# Designing an antibody against a KTSC domain-containing protein

The target is a KTSC domain-containing protein: MERTAVRSSHVRSVGYAGGILEVEFHNGSVYQYRGVPVHVYTRLVSAPSKGTYLDRAVKGIYAYSRVR

The starting antibody Fv, numbered sequentially along each chain: VH: EVQLQQSGAELVKAGASVKLSCPASGLTFTSSDAHWVKQRPEQGLEWIGRINPKFGITKFDPKFQGKATITADTSSNTAYLQLSSLTSEDTAVYYCARDTDLGMGYWGQGTTLTVSS VL: DIQMTQSSSSFSVSLGDRVTITCKATEDIFLLDAWYQQKPGSAPRLLISGASSLATGVPSRFSGSGSGKDYTLSITSLQTEDVATYYCQQDLYGLGTFGGGTKLEIK

This is the structural model for those sequences.
Amino acid sequence: MERTAVRSSHVRSVGYAGGILEVEFHNGSVYQYRGVPVHVYTRLVSAPSKGTYLDRAVKGIYAYSRVR
Amino acid sequence: EVQLQQSGAELVKAGASVKLSCPASGLTFTSSDAHWVKQRPEQGLEWIGRINPKFGITKFDPKFQGKATITADTSSNTAYLQLSSLTSEDTAVYYCARDTDLGMGYWGQGTTLTVSS
Amino acid sequence: DIQMTQSSSSFSVSLGDRVTITCKATEDIFLLDAWYQQKPGSAPRLLISGASSLATGVPSRFSGSGSGKDYTLSITSLQTEDVATYYCQQDLYGLGTFGGGTKLEIK
């Protein structure tokens, strides 16, 4: 999946395709969250704190897999 | 042009079930979530839930768990709302809507459900 | 659970007025998901996305602002077609919650 680099202390890049949100962290891990509405990706990209938004709006809400 | 052509008005007896449909055209059906929203007469909007049509993953407001079922049929590009054990509290207009990158950007015209005793 | 309280269920307004509608959450929601406009007999229309971004085709007299728990929708020169009910919505935790709505009425 193509990802866009972001400015964040925790998140290196984010991508979205067909209901899957993909997040690359600075430690090299990559997670895919399934069933994520496309506007949630928009909110994440524009959030002042992407790590906090991810914790509050994505983690623990959508099923996920670690893919790296 | 995106169009959400919701099914027609329903008059249904209390205790029965009903299935409302929302066929979509002019968009890639599996690219965004479908939402259902309830509005009782003279009242505000209540979000019922959504489905991701690609994965079949649903999310519901707790008030509608056990009452509402949301499904999607990718062969007909149609989202469905099923309501069970109908009561007078279910008498409302039901809207379907489709998610965009900005929010719920496409709305159907609404389906009026009347539950008779 | 998060509840959204709008400042008033209705306002009496005059054409040309500056109108301000508020929406308050019971906890910090980070970013309001949207504002919707609904005219009688019609489906809602997406008006503002992400607290402040106007949706396509929305006149520039509409604006949104806010952060944390407190959000505002403003109309600077009310037009006849702006007479409607306005709803805020949040989607934190994956649950779309609408405010109770604010109806504008011409006095």

All structures and effects here come from computer predictions rather than measurements.

## 1. What does heavy-chain N52E do?

In CDR-H2, heavy-chain N52 rests against target G35. This mutant gives it a longer, negatively charged glutamate.

Prediction: Binding is much weaker, and the starting design remains the template. The antibody can no longer be placed with confidence, so the cause is uncertain, though glutamate may fit poorly so close to the target backbone.

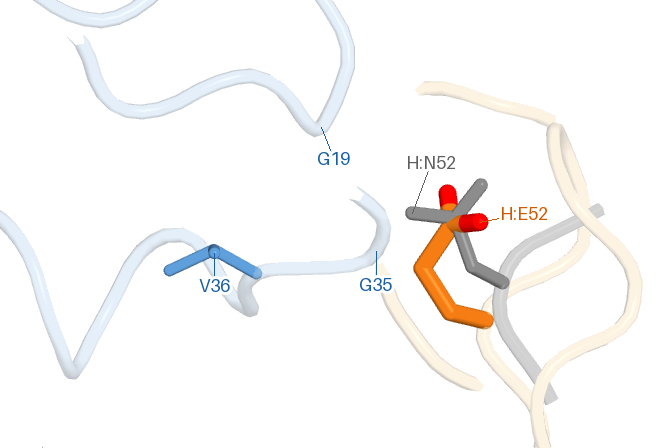
Heavy-chain N52E near target G19, G35 and V36, with the old side chain gray, the new one orange and target residues blue. Only one of the repeated predictions is pictured each time, with dashes for its possible hydrogen bonds; some don't hold up in repeat predictions, and the text doesn't count them.

## 2. How does light-chain L32D fare?

Light-chain L32, in CDR-L1, has no consistent contact with the target. The substitution puts an aspartate there.

Prediction: The mutant binds more strongly and becomes the template. D32 lies against target R43 and Y53 and forms a salt bridge with R43, while light-chain D33 loses its own bridge to that arginine. Light-chain L31 now meets target P48, and light-chain D91 nestles against target H39. Position 32 seems a better place from which to pair with R43.

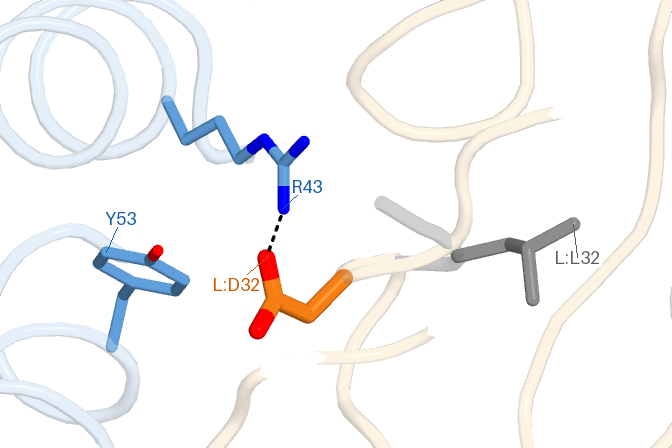
Light-chain L32D beside target R43 and Y53.

## 3. What happens with light-chain Y93K?

Light-chain Y93, in CDR-L3, leans on target R56 and I61. Here a flexible, positive lysine replaces the aromatic side chain.

Prediction: Binding strengthens, and the template takes on Y93K. K93 keeps only the I61 contact, and light-chain D32 gains a hydrogen bond to target Y53. Lysine's carbon chain can cover an isoleucine, and removing the ring may let the neighboring loop settle.

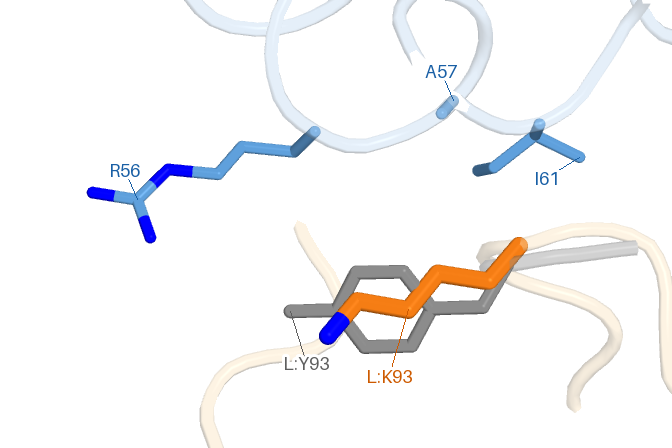
Light-chain Y93K with target R56, A57 and I61.

## 4. What is the effect of light-chain A34S?

Light-chain A34, at the end of CDR-L1, only grazes target R43. Serine adds a hydroxyl.

Prediction: Binding is about the same, so the template keeps alanine. S34 does hydrogen-bond to R43, but that arginine already has polar partners, and another may only repay the cost of shedding water.

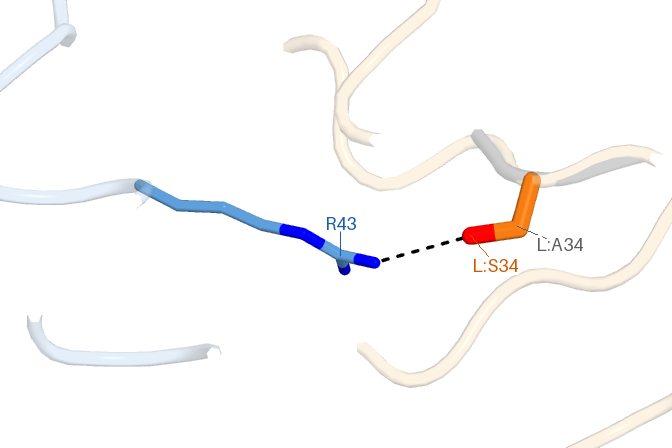
Light-chain A34S next to target R43.

## 5. What follows from light-chain K93D?

Light-chain K93 lies along target I61. Aspartate shortens the side chain and reverses its charge.

Prediction: This mutant binds more weakly and is set aside. D93 hardly reaches I61, and light-chain S49 loses its hydrogen bond to target R43. Aspartate probably offers too little nonpolar surface to an isoleucine.

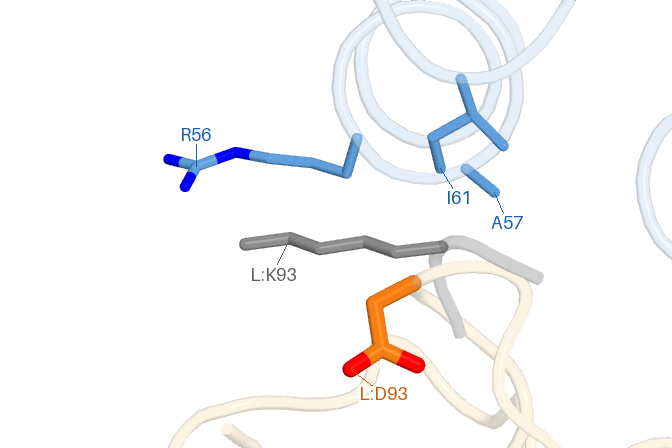
Light-chain K93D with target R56, A57 and I61.

## 6. What does light-chain D32G do?

Light-chain D32 touches target R43 and Y53, with a salt bridge to the first and a hydrogen bond to the second. Glycine removes the side chain.

Prediction: Binding weakens, and D32 stays. G32 merely brushes R43. Light-chain D91 gains a backbone hydrogen bond with target H39, but heavy-chain D33, K59 and D99 lose contacts with target P37, I61 and H39, respectively. The aspartate may help seat the whole antibody.

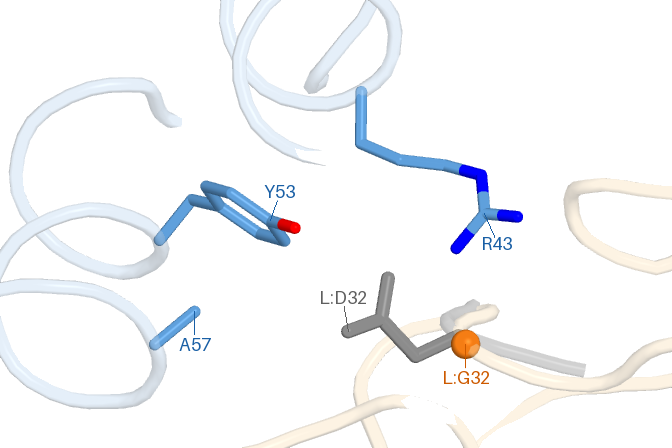
Light-chain D32G near target R43, Y53 and A57.

## 7. How does light-chain D32T fare?

The same light-chain aspartate, partner to target R43 and Y53, now becomes a neutral, branched threonine.

Prediction: The result is weaker binding, leaving the template unchanged. T32 makes only glancing contact with either residue. A hydroxyl apparently cannot stand in for the carboxylate's charge and reach.

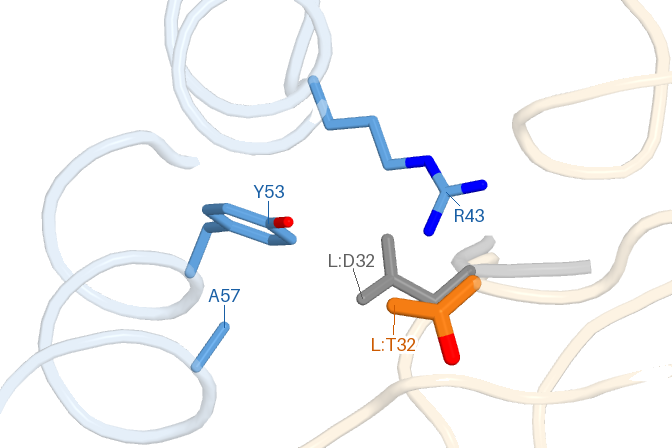
Light-chain D32T near target R43, Y53 and A57.

## 8. What happens with heavy-chain K54L and light-chain L31K?

Heavy-chain K54, in CDR-H2, sits against target G18, and light-chain L31, in CDR-L1, against target P48. This mutant makes the lysine a leucine and the leucine a lysine.

Prediction: Binding is far weaker, and neither substitution is kept. L54 scarcely meets G18, and K31 finds no lasting partner. Leucine may lack the reach for G18 while lysine suits the proline poorly, but their effects cannot be separated.

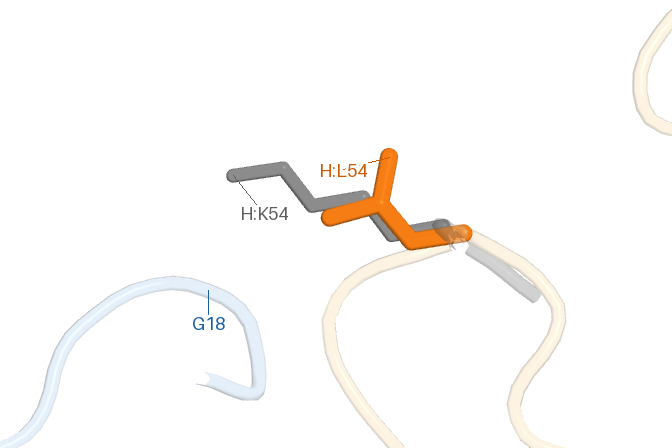
Heavy-chain K54L beside target G18.

## 9. What is the effect of light-chain F30W and D32N?

In CDR-L1, light-chain F30 covers target T52 and R56, while D32 engages target R43 and Y53. The substitutions enlarge the ring and turn the acid into an amide.

Prediction: The pair weakens binding and is dropped. W30 retains only R56, and N32 hydrogen-bonds to R43 and Y53 without a salt bridge. Heavy-chain D33, F55 and D99 also lose contacts with target P37, G19 and H39. The missing charge would fit the other results at position 32, though tryptophan could also be responsible.

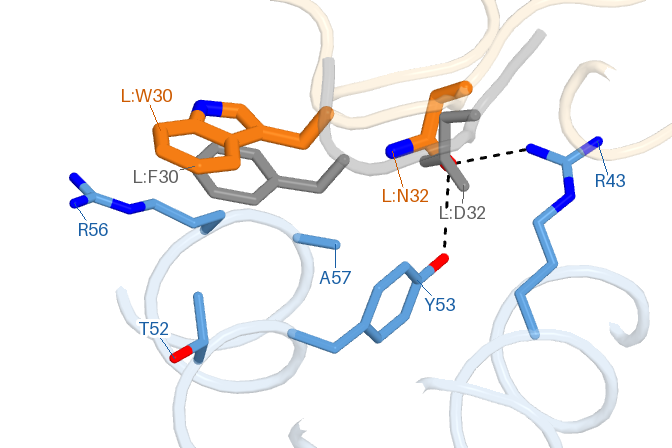
Light-chain D32N and F30W with target R43, T52, Y53, R56 and A57.

## 10. What follows from light-chain D32Y?

Tyrosine puts a large, neutral ring where light-chain D32 meets target R43 and Y53.

Prediction: Binding is much weaker, so the template holds. No reliable bound arrangement emerges. Since small neutral residues cost less here, tyrosine probably adds crowding to the loss of charge.

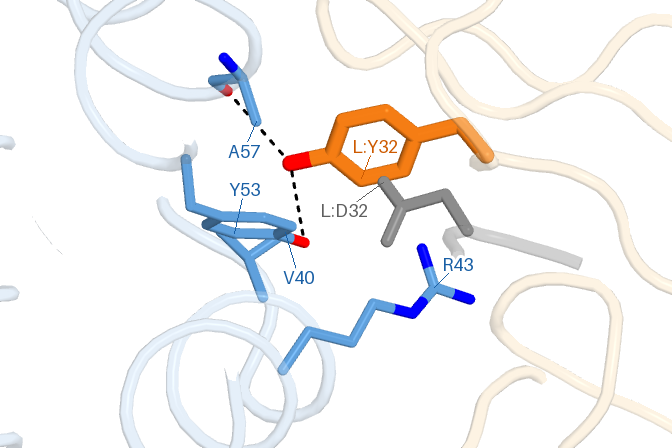
Light-chain D32Y among target V40, R43, Y53 and A57.

## 11. What do heavy-chain S32Y and light-chain K93R do?

Heavy-chain S32, in CDR-H1, has no regular target partner, while light-chain K93 contacts target I61. They become tyrosine and arginine.

Prediction: Binding is essentially unchanged, and neither enters the template. Y32 reaches target V38 and R93 stays on I61, but light-chain D32 lies less snugly against target R43. Both substitutions may be neutral, or their effects may cancel.

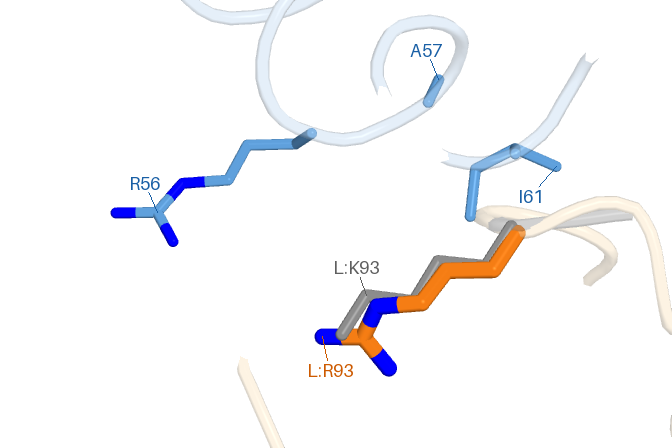
Light-chain K93R with target R56, A57 and I61.

## 12. How does heavy-chain D33A fare?

Heavy-chain D33, in CDR-H1, rests on target P37. Alanine trims it to a methyl group.

Prediction: Weaker binding keeps D33 in the template. A33 has no persistent target contact, and heavy-chain K59 loses its hydrogen bond to the backbone of target I61. Alanine is probably too short to reach the proline.

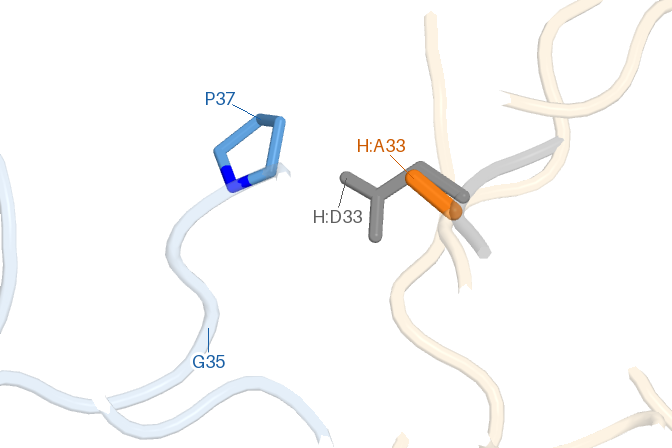
Heavy-chain D33A near target G35 and P37.

## 13. What happens with light-chain S49D?

Light-chain S49, a framework residue, hydrogen-bonds to target R43. Aspartate gives this position a negative charge.

Prediction: The mutant binds more weakly and is not kept. D49 forms a salt bridge with R43, yet heavy-chain K59 lets go of the target I61 backbone. With light-chain D32 and D91 already near R43, another acid may bring more repulsion than attraction.

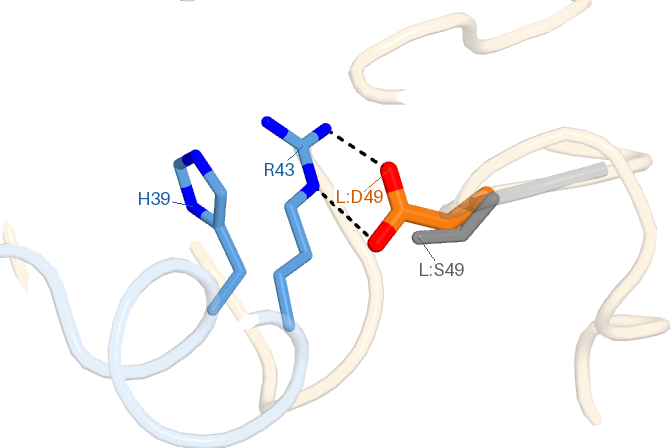
Light-chain S49D beside target H39 and R43.

## 14. What is the effect of heavy-chain T100I?

Heavy-chain T100, in CDR-H3, lightly touches target V38 and H39. Isoleucine is also branched, but larger and nonpolar.

Prediction: Binding is far weaker, and threonine stays. I100 skims only V38. Heavy-chain L102 gains a backbone hydrogen bond with target R43, while heavy-chain K59 loses its bond to target I61. These shifts do not explain so large a drop, and threonine may matter for the loop's shape.

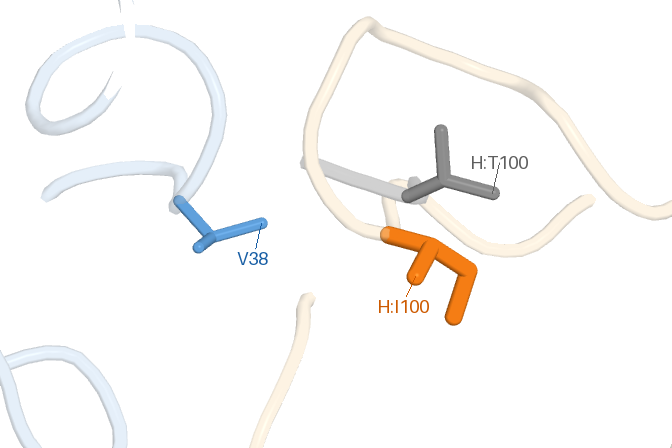
Heavy-chain T100I next to target V38.

## 15. What follows from light-chain D91E?

Light-chain D91, in CDR-L3, lies against target H39, hydrogen-bonds to it and forms a salt bridge with target R43. Glutamate carries the same charge one carbon farther out.

Prediction: Binding weakens, so the template retains D91. E91 keeps the hydrogen bond but loses the close fit and the salt bridge, although heavy-chain L102 gains a backbone hydrogen bond with R43. Aspartate's length appears to let it serve both target residues.

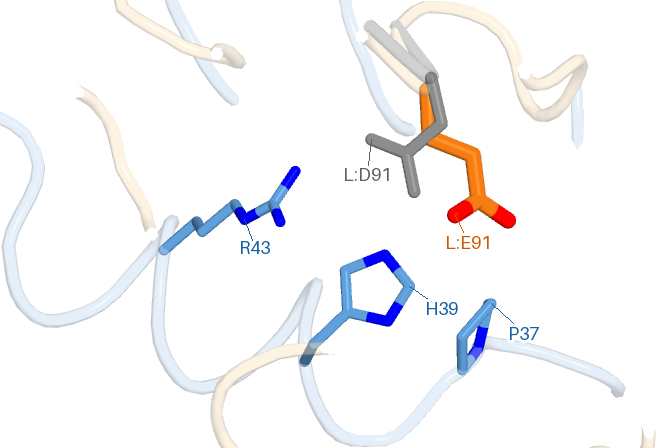
Light-chain D91E with target P37, H39 and R43.

## 16. What does heavy-chain D101P do?

Heavy-chain D101, in CDR-H3, meets target T42 through a backbone hydrogen bond. Proline replaces the acid with a rigid, nonpolar ring.

Prediction: Binding is stronger, and this mutant becomes the template. P101 preserves the T42 bond and settles against target V38. Heavy-chain D99 also moves onto V38 and hydrogen-bonds to the backbone of target V38 and H39. Proline likely suits the valine and may steady the loop.

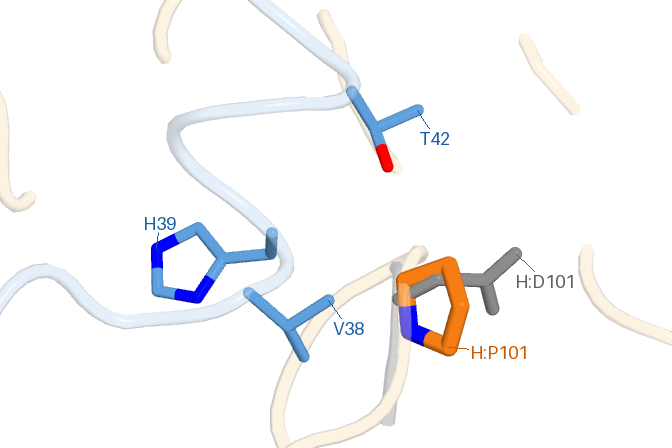
Heavy-chain D101P with target V38, H39 and T42.

## 17. How do heavy-chain D99S and light-chain L92H fare?

Heavy-chain D99, in CDR-H3, touches and hydrogen-bonds to target V38 and H39. Light-chain L92, in CDR-L3, sits on target A57. They become serine and histidine.

Prediction: Together they strengthen binding, and both join the template. S99 only brushes V38, while H92 stays on A57. Light-chain D91 and G94 gain backbone hydrogen bonds with target H39 and Y62. Heavy-chain F55 loses target G19, light-chain F30 loses target T52, and light-chain D32 sits less closely against target R43. CDR-L3 may be better seated, but neither substitution can be credited alone.

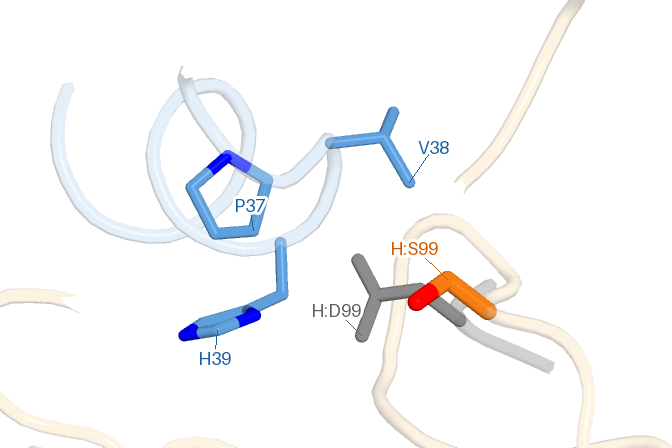
Heavy-chain D99S near target P37, V38 and H39.

## 18. What happens with light-chain D32Y in this template?

Light-chain D32 still forms a salt bridge with target R43, and both touches and hydrogen-bonds to target Y53. Tyrosine replaces it in the updated background.

Prediction: Binding is again much weaker, and D32 remains. The model cannot confidently position the antibody, suggesting that the changes elsewhere have not made this site accept a large neutral ring.

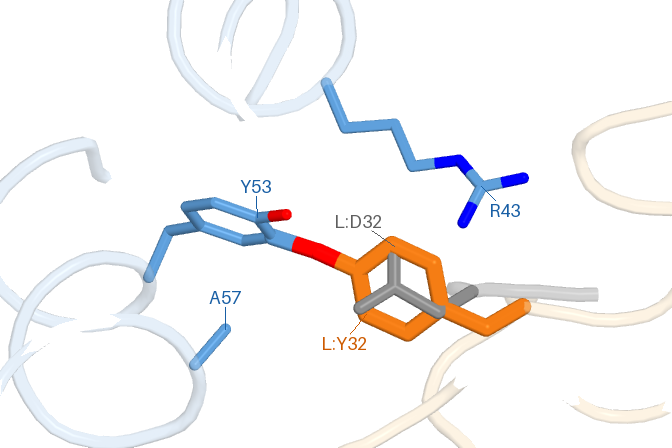
Light-chain D32Y near target R43, Y53 and A57.

## What does this target want from a binder?

The best design is mutant 17, with heavy-chain D99S and D101P and light-chain L32D, L92H and Y93K. Its interface is modelled with confidence, and its predicted binding is far stronger than the starting design's.

Its sequence: VH: EVQLQQSGAELVKAGASVKLSCPASGLTFTSSDAHWVKQRPEQGLEWIGRINPKFGITKFDPKFQGKATITADTSSNTAYLQLSSLTSEDTAVYYCARSTPLGMGYWGQGTTLTVSS VL: DIQMTQSSSSFSVSLGDRVTITCKATEDIFLDDAWYQQKPGSAPRLLISGASSLATGVPSRFSGSGSGKDYTLSITSLQTEDVATYYCQQDHKGLGTFGGGTKLEIK

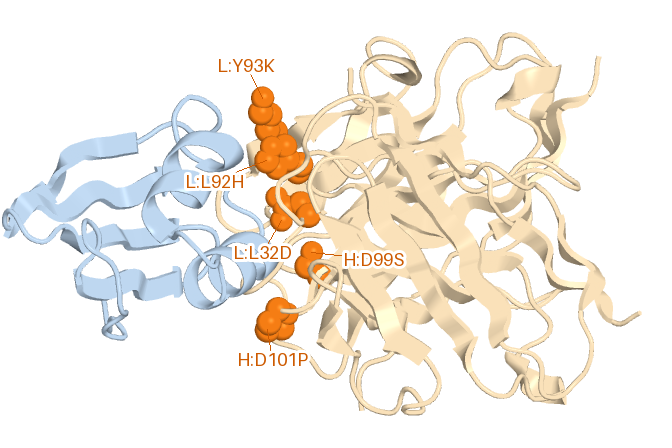
The final complex, with the target pale blue, the antibody pale orange and the side chains that differ from the start as orange spheres.

The predictions favor short acids placed precisely around helical target R43. Light-chain D32 links it with target Y53, light-chain D91 links it with target H39, and neutral light-chain S49 adds a hydrogen bond.

Nearby, they favor proline at heavy-chain 101 against target V38 and a long side chain such as lysine at light-chain 93 along target I61. Heavy-chain S99 and light-chain H92 are supported only as a pair. Heavy-chain N52, D33 and T100 are best left alone, as is the combination of heavy-chain K54 and light-chain L31, which meet target G18 and P48.

The predictions disfavor neutral residues at light-chain 32, especially tyrosine, along with a longer acid at light-chain 91 and new acids at light-chain 49 or 93 or heavy-chain 52. An added hydrogen bond or salt bridge does not by itself mean stronger predicted binding.